The target was a nitroreductase family deazaflavin-dependent oxidoreductase from the Terrabacteria group.

Target sequence: MIDLQAMNERVIAEFRANGRHGDGLPTLLLTTTGARTGRRHVTPMLFLADDDRYIVFAANGGAPGHPDWYRNLVSEPSVDVEADGEAFAAHAIEVTGAARDRLFAKQAKAFPRLAEHQSKTTRPFPVIALSRV

Starting minibinder sequence: LLELIKYLRKKRIKKPAKDLMEILREMAKKYEDGEVSREEIQEFLSEMMDYLDEVFPGDPRVNGVRRAILLTWLKVQFL

In silico complex, binder last:
Amino acid sequence: MIDLQAMNERVIAEFRANGRHGDGLPTLLLTTTGARTGRRHVTPMLFLADDDRYIVFAANGGAPGHPDWYRNLVSEPSVDVEADGEAFAAHAIEVTGAARDRLFAKQAKAFPRLAEHQSKTTRPFPVIALSRV
Amino acid sequence: LLELIKYLRKKRIKKPAKDLMEILREMAKKYEDGEVSREEIQEFLSEMMDYLDEVFPGDPRVNGVRRAILLTWLKVQFL
């Protein structure tokens, strides 16, 4: 069985060494507070830029359950973000309705796998806007 | 998938950056086309990184391959 944590740690180290946007994938590091433990968790993820906001998608690769980072930010929406060579505090808000659908469609145009996963999954993937505080 | 990793461990690769990149691209395409499952490509990427760490420790010739594996991992995990 694979060690998911070890691979995520390798991704985090690569991001911090080469902290990249542009030619690569638009990536940020999200720090959330564990809902049960109070411990801080760093998760690398793809984002969609929307005005001044960083939009992230809780697809969890199409898995049936929500990712832990989503559960954490529902519990504590004050988060930290590393993106574009900066680290800053942010506030997380779930986007709903037509605005959610527009953002989801935009990301799915760039990454068709996202829509494919949604079609095979009964839970609607949450769409989260991260706004610099 | 496992058979490919066993093959790589037995073979002495002369052009590791090119050969390994071709293998990665083919597996990533199979995942995008639905021919391999999420679990299968996760296992492949993890094993490929372990292979690089064991066979090419600190070797700059494969740094681009390491980066490409990690980018593929990111797409698999979060899309």

All structures and binding outcomes here were computed predictions; none was measured experimentally.

## Variant 1: W73K

Binder W73, on helix 4, lay against target I2, L4 and M7 and hydrogen-bonded to N8. Once W73K was in the sequence, predicted affinity was far lower.

The binder could no longer be placed reliably on the target. Swapping a broad ring for a charged chain at this mostly nonpolar patch probably removed an anchor. The starting design remained the reference.

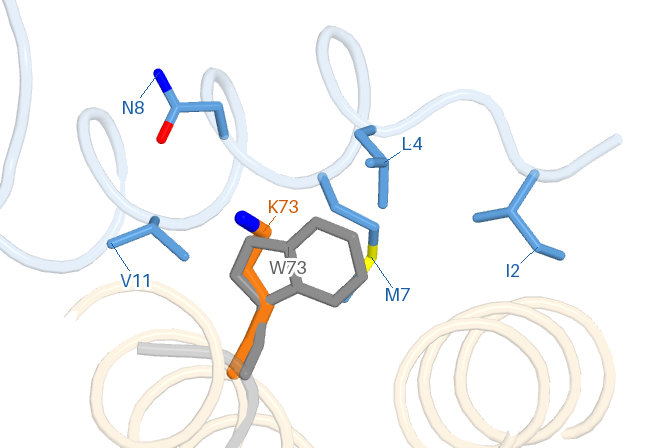
W73K, with the old side chain in gray, the new one in orange, and target I2, L4, M7, N8 and V11 in blue. Dashes in these pictures mark polar contacts in a single prediction; the discussion ignores those that don't recur across predictions.

## Variant 2: W73L and F78I

Two aromatic residues on binder helix 4 were changed: W73, beside the target's N-terminal stretch, and F78, which rested on target T43, P44 and M45. When introduced together, W73L and F78I had little effect on predicted binding, and neither was kept.

L73 touched target M7 and V11, while I78 reached L25, T27 and P44 through L46. The binder shifted, losing the contacts of its R38 and Q42 and bringing its R66 near the like-charged target R10. The wider reach of I78 may have offset the missing tryptophan, but the two effects could not be separated.

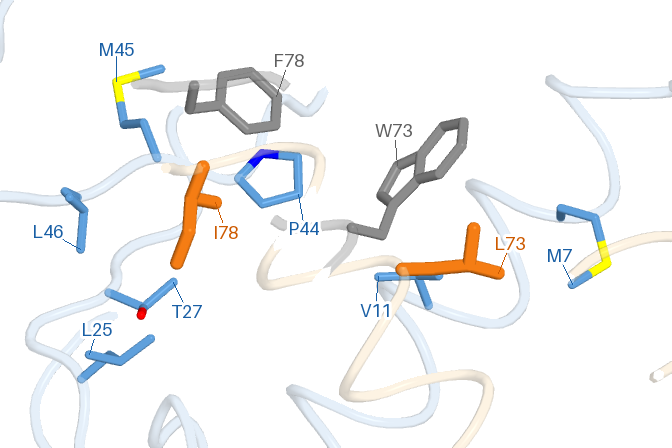
W73L and F78I with target M7, V11, L25, T27, P44, M45 and L46.

## Variant 3: W73V and F78Y

The same binder residues, facing target M7 and M45 respectively, became valine and tyrosine. This variant was expected to bind more weakly than the reference and was dropped.

V73 met target M7 and V11 with no bond to N8, and Y78 held only M45. Binder Q42 gained target L4, while binder K75 left target L25. Perhaps nothing here compensated for the much smaller side chain at 73.

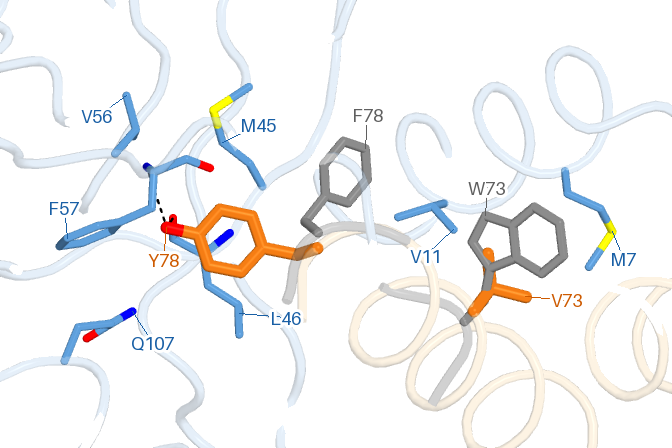
W73V and F78Y with target M7, V11, M45, L46 and F57.

## Variant 4: S46M and V76H

Binder S46, on helix 3, touched target I2 and M7, and binder V76, on helix 4, grazed target G61. With S46M and V76H in place, the modelled binder plausibly bound about the same, so the reference stood.

M46 added target D3, and H76 formed hydrogen bonds with target R113 and, through backbone, H117. However, binder R38, E43 and F78 lost their links to target N60, I2 and P44, respectively. The gains and losses may have cancelled.

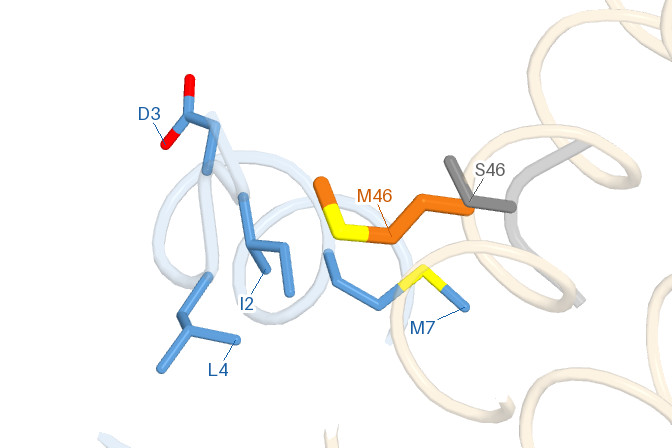
S46M with target I2, D3, L4 and M7.

## Variant 5: R38S and M49L

On binder helix 3, R38 hydrogen-bonded to the backbone of target N60 and leaned on G61, while M49 lay against target M7 and R10. R38S with M49L was a predicted loss for binding and was not kept.

S38 made no lasting contact, presumably being too short to reach the target loop. L49 retained both neighbours, but the bond from binder W73 to target N8 disappeared. Either change could have been responsible.

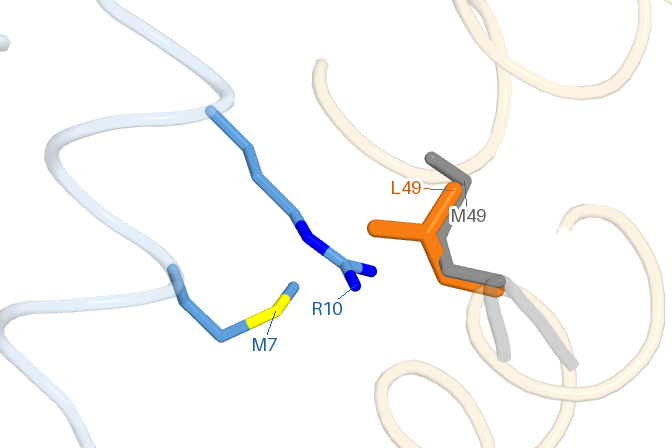
M49L with target M7 and R10.

## Variant 6: W73M

Methionine replaced the binder tryptophan that spanned target I2, L4, M7 and N8. By prediction, W73M was likely a setback, and W73 stayed.

M73 touched only target M7, and binder Q42 lost target I2. Nonpolar character alone seemed insufficient: methionine has neither the broad face of the indole ring nor its hydrogen-bond donor.

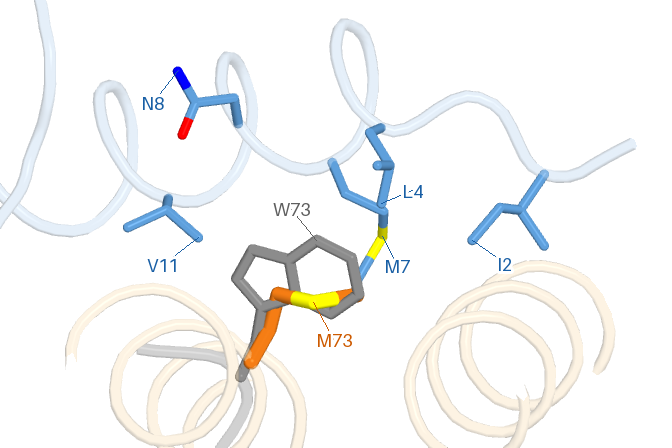
W73M with target I2, L4, M7, N8 and V11.

## Variant 7: I69V and F78T

On binder helix 4, I69 only brushed target M7, and F78 covered target T43, P44 and M45. Once I69V and F78T were in the sequence, computed affinity was higher. This variant became the reference.

V69 had no persistent target contact and T78 touched only target M45, but binder R38 gained a hydrogen bond to the backbone of target G61. Smaller side chains may have let the binder settle better against that loop, although neither change could be credited alone.

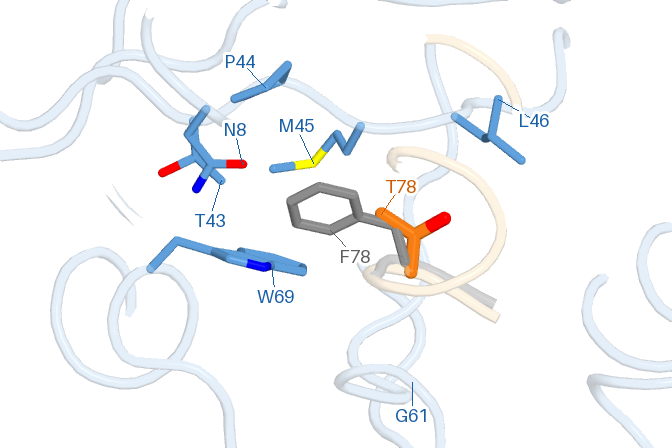
F78T with target T43, P44, M45, L46 and G61.

## Variant 8: S46V

Binder S46 sat against target I2 and M7. When introduced into the new reference, S46V had essentially no effect on predicted binding and was set aside.

V46 kept target M7 but not I2. Together with variant 4, this suggested a tolerant position where extra nonpolar bulk earned little.

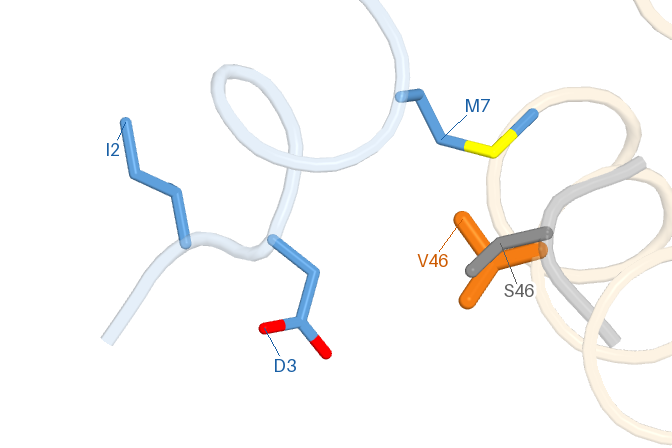
S46V with target I2, D3 and M7.

## Variant 9: M49A

Binder M49 extended from helix 3 to target M7 and R10. The M49A variant was expected to bind more tightly than the reference, and it took over that role.

A49 touched the same two residues, so the contacts did not explain the gain. One possibility was that a methyl group fitted between the helices more easily than a long, flexible chain.

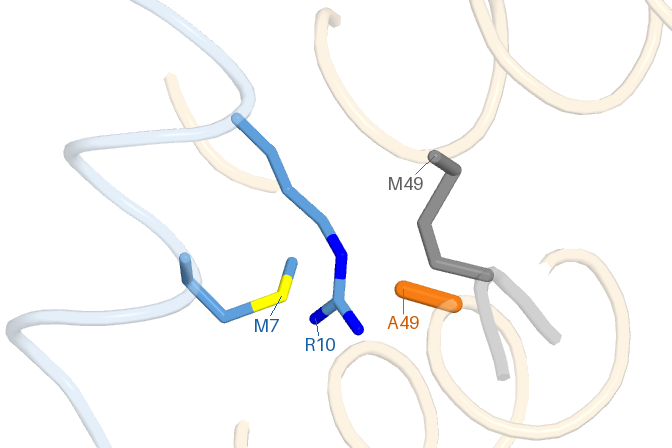
M49A with target M7 and R10.

## Variant 10: L74E

Binder L74, on helix 4, nestled against target strand residues T27, P44, M45 and L46. With L74E in place, the modelled binder plausibly bound worse, and leucine was retained.

E74 kept those neighbours and added hydrogen bonds to target T27 and the M45 backbone. These probably failed to repay the cost of stripping water from a carboxylate at a largely nonpolar site.

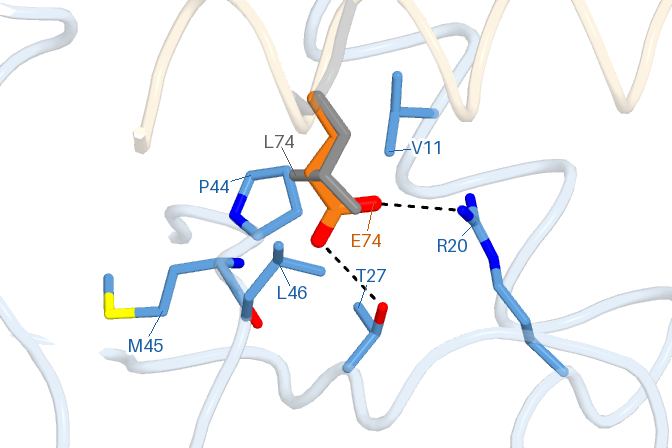
L74E with target T27, P44, M45 and L46.

## Variant 11: A49L

Leucine replaced the binder alanine that touched target M7 and R10. A49L was a computed loss for binding and was discarded.

L49 met the same residues, but binder D50 lost its salt bridge to target R10, and binder R66 came close to that same positive charge. As in variant 5, which also carried L49, binder W73 lost its bond to target N8. The branched side chain may have disturbed the fit of its neighbours.

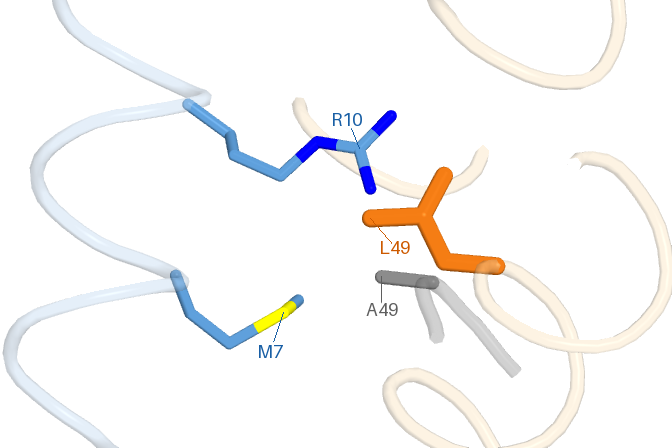
A49L with target M7 and R10.

## Variant 12: L74I

Binder L74, in contact with target T27 and P44 through L46, was exchanged for its isomer. L74I was likely a wash for predicted binding and was not carried forward.

I74 kept target M45 and L46 and traded T27 and P44 for V11. Set beside L74E, this suggested that nonpolar character mattered more here than exact shape.

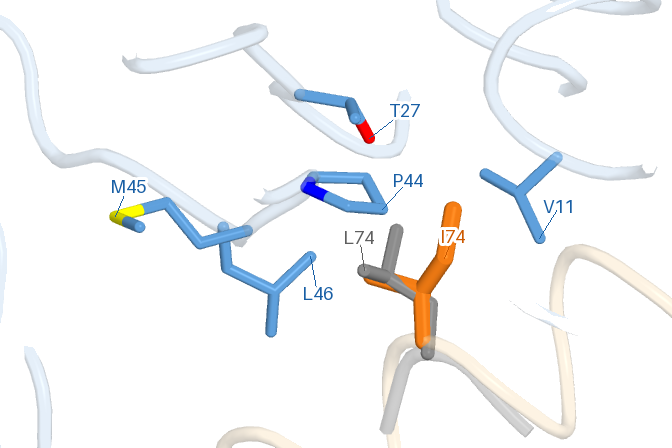
L74I with target V11, T27, P44, M45 and L46.

## Variant 13: D50H

Binder D50, on helix 3, formed a salt bridge with target R10. Once D50H was in the sequence, predicted affinity was about unchanged, and the reference stood.

H50 made only glancing contact with target R10. The bridge appeared dispensable, perhaps because binder D53 also paired with that arginine.

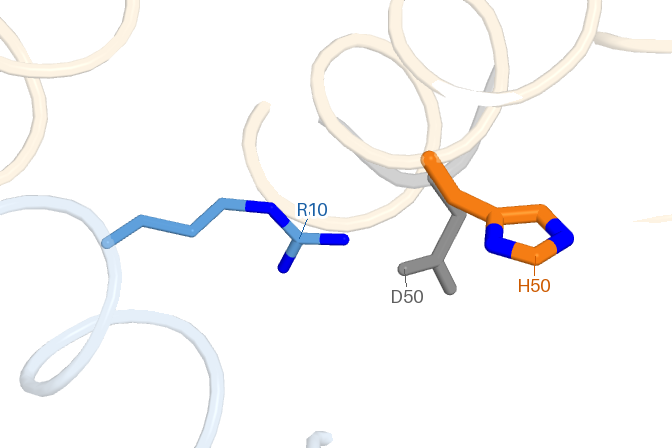
D50H with target R10.

## Variant 14: A49M and L79V

Binder A49 touched target M7 and R10. The binder's last residue, L79, lay against target L46 and F111 and made a backbone hydrogen bond to H117. When introduced together, A49M and L79V impaired predicted binding, and both were dropped.

M49 had the same partners as alanine. V79 kept target F111 and H117 but exchanged L46 for R113 and L114. Undoing the gain of variant 9 could have accounted for the decline, leaving the effect of L79V uncertain.

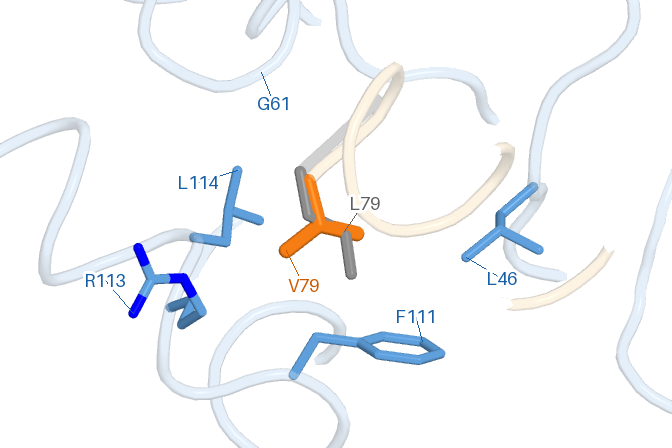
L79V with target L46, G61, F111, R113 and L114.

## Variant 15: L71R

Binder L71, on helix 4, rested on target loop residues D23 and L25. The L71R variant was expected to bind more tightly, and it became the reference.

R71 formed a salt bridge with target D23 while still touching L25. Binder L79 gained target R113, and binder R67 no longer lay against target E14. Arginine probably suited this mixed surface by offering a nonpolar stem to the leucine and a positive tip to the aspartate.

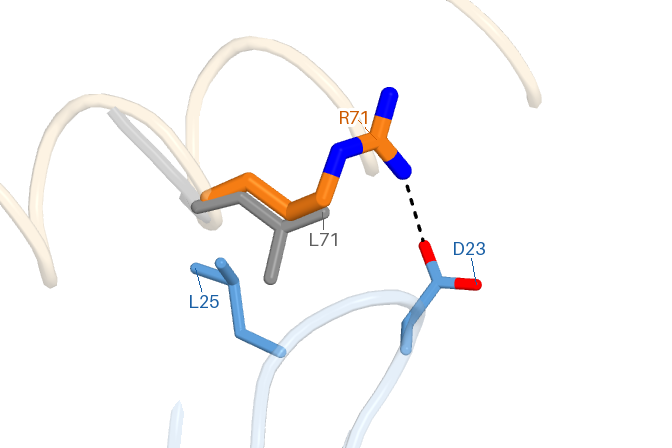
L71R with target D23 and L25.

## Variant 16: Q42S and R67K

Binder Q42, on helix 3, skimmed target I2 and L4, while binder R67, on helix 4, now formed a salt bridge with target D23. With Q42S and R67K in place, the modelled binder plausibly bound as before. Neither change was adopted.

S42 grazed target I2, and K67 touched target E14 and D23 without a salt bridge. Binder R38 also lost its bond to target N60. With binder R71 already paired to target D23, a second bridge may have added little.

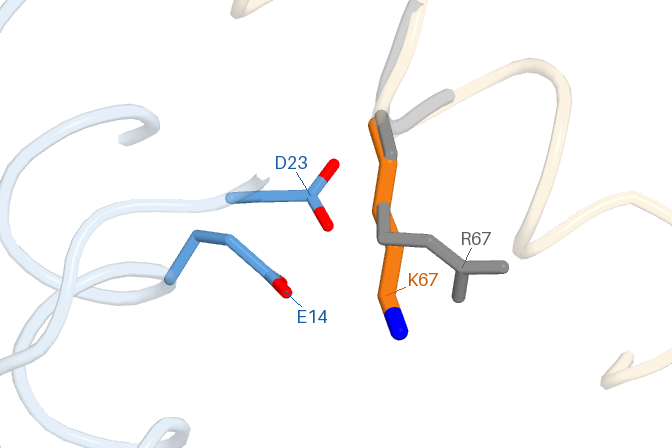
R67K with target E14 and D23.

## Variant 17: Y31Q

Binder Y31, on helix 2, lay against target R113 and made a backbone hydrogen bond to it. Y31Q was a predicted loss for binding, so tyrosine stayed.

Q31 scarcely reached target R113. Binder E32 lost its salt bridge to that arginine, and binder R38 its bond to target N60. The aromatic ring may have held the arginine in position for its polar partners.

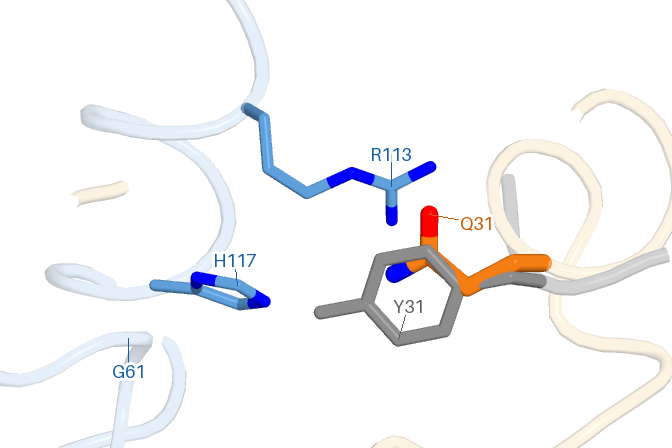
Y31Q with target G61, R113 and H117.

## Variant 18: K75A

Binder K75, on helix 4, leaned on target L25. By prediction, K75A was likely a wash, and the reference was retained.

A75 had no consistent target contact, while binder R71 picked up target G24. The lysine seemed to contribute little, possibly because R71 also covered target L25.

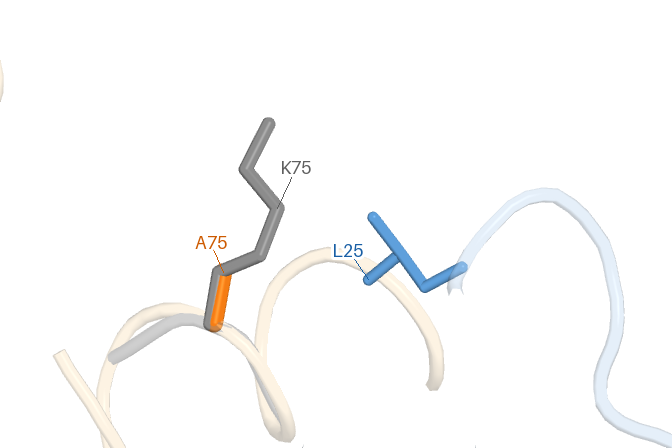
K75A with target L25.

## Final design

The best design was variant 15, which carried M49A, I69V, L71R and F78T. It had a confidently modelled interface and was predicted to bind far better than the start.

Final sequence: LLELIKYLRKKRIKKPAKDLMEILREMAKKYEDGEVSREEIQEFLSEMADYLDEVFPGDPRVNGVRRAVLRTWLKVQTL

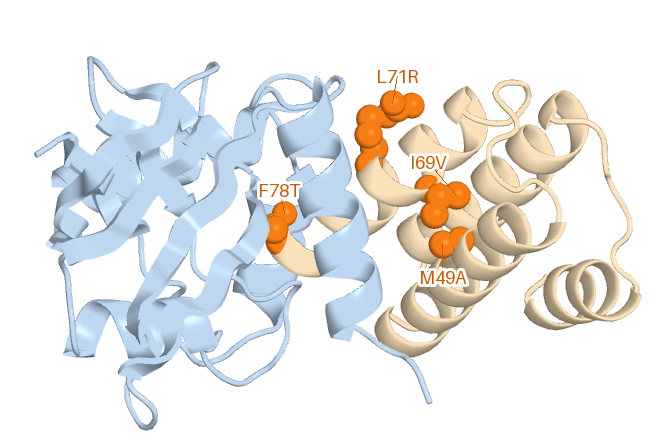
The whole final complex, with the target in pale blue, the binder in pale orange and the side chains that differ from the start as orange spheres.

## What the target wanted from a binder

The predictions favored an interface built around binder helix 4. Position 73 was best supported as tryptophan, covering target L4 and M7 and bonding to N8. Position 74 called for a nonpolar residue, leucine or isoleucine, against target M45 and L46, and position 71 for arginine beside target D23 and L25. The smaller binder residues V69 and T78 were favored as a pair.

On helices 2 and 3, the predictions favored tyrosine at 31 against target R113 and alanine at 49 against target M7 and R10. Binder R38 probably helped by reaching the backbone of target N60 and G61, though it was never changed alone. Binder positions 42, 46, 50, 67, 75 and 76 tolerated the replacements tried.

The changes to avoid, by prediction, were a lysine at 73 above all, then a carboxylate at 74, bulk at 49, and loss of the aromatic ring at 31 or 73. Extra contacts did not by themselves improve predicted binding; matching each side chain's size and charge to its patch of the target appeared to matter more.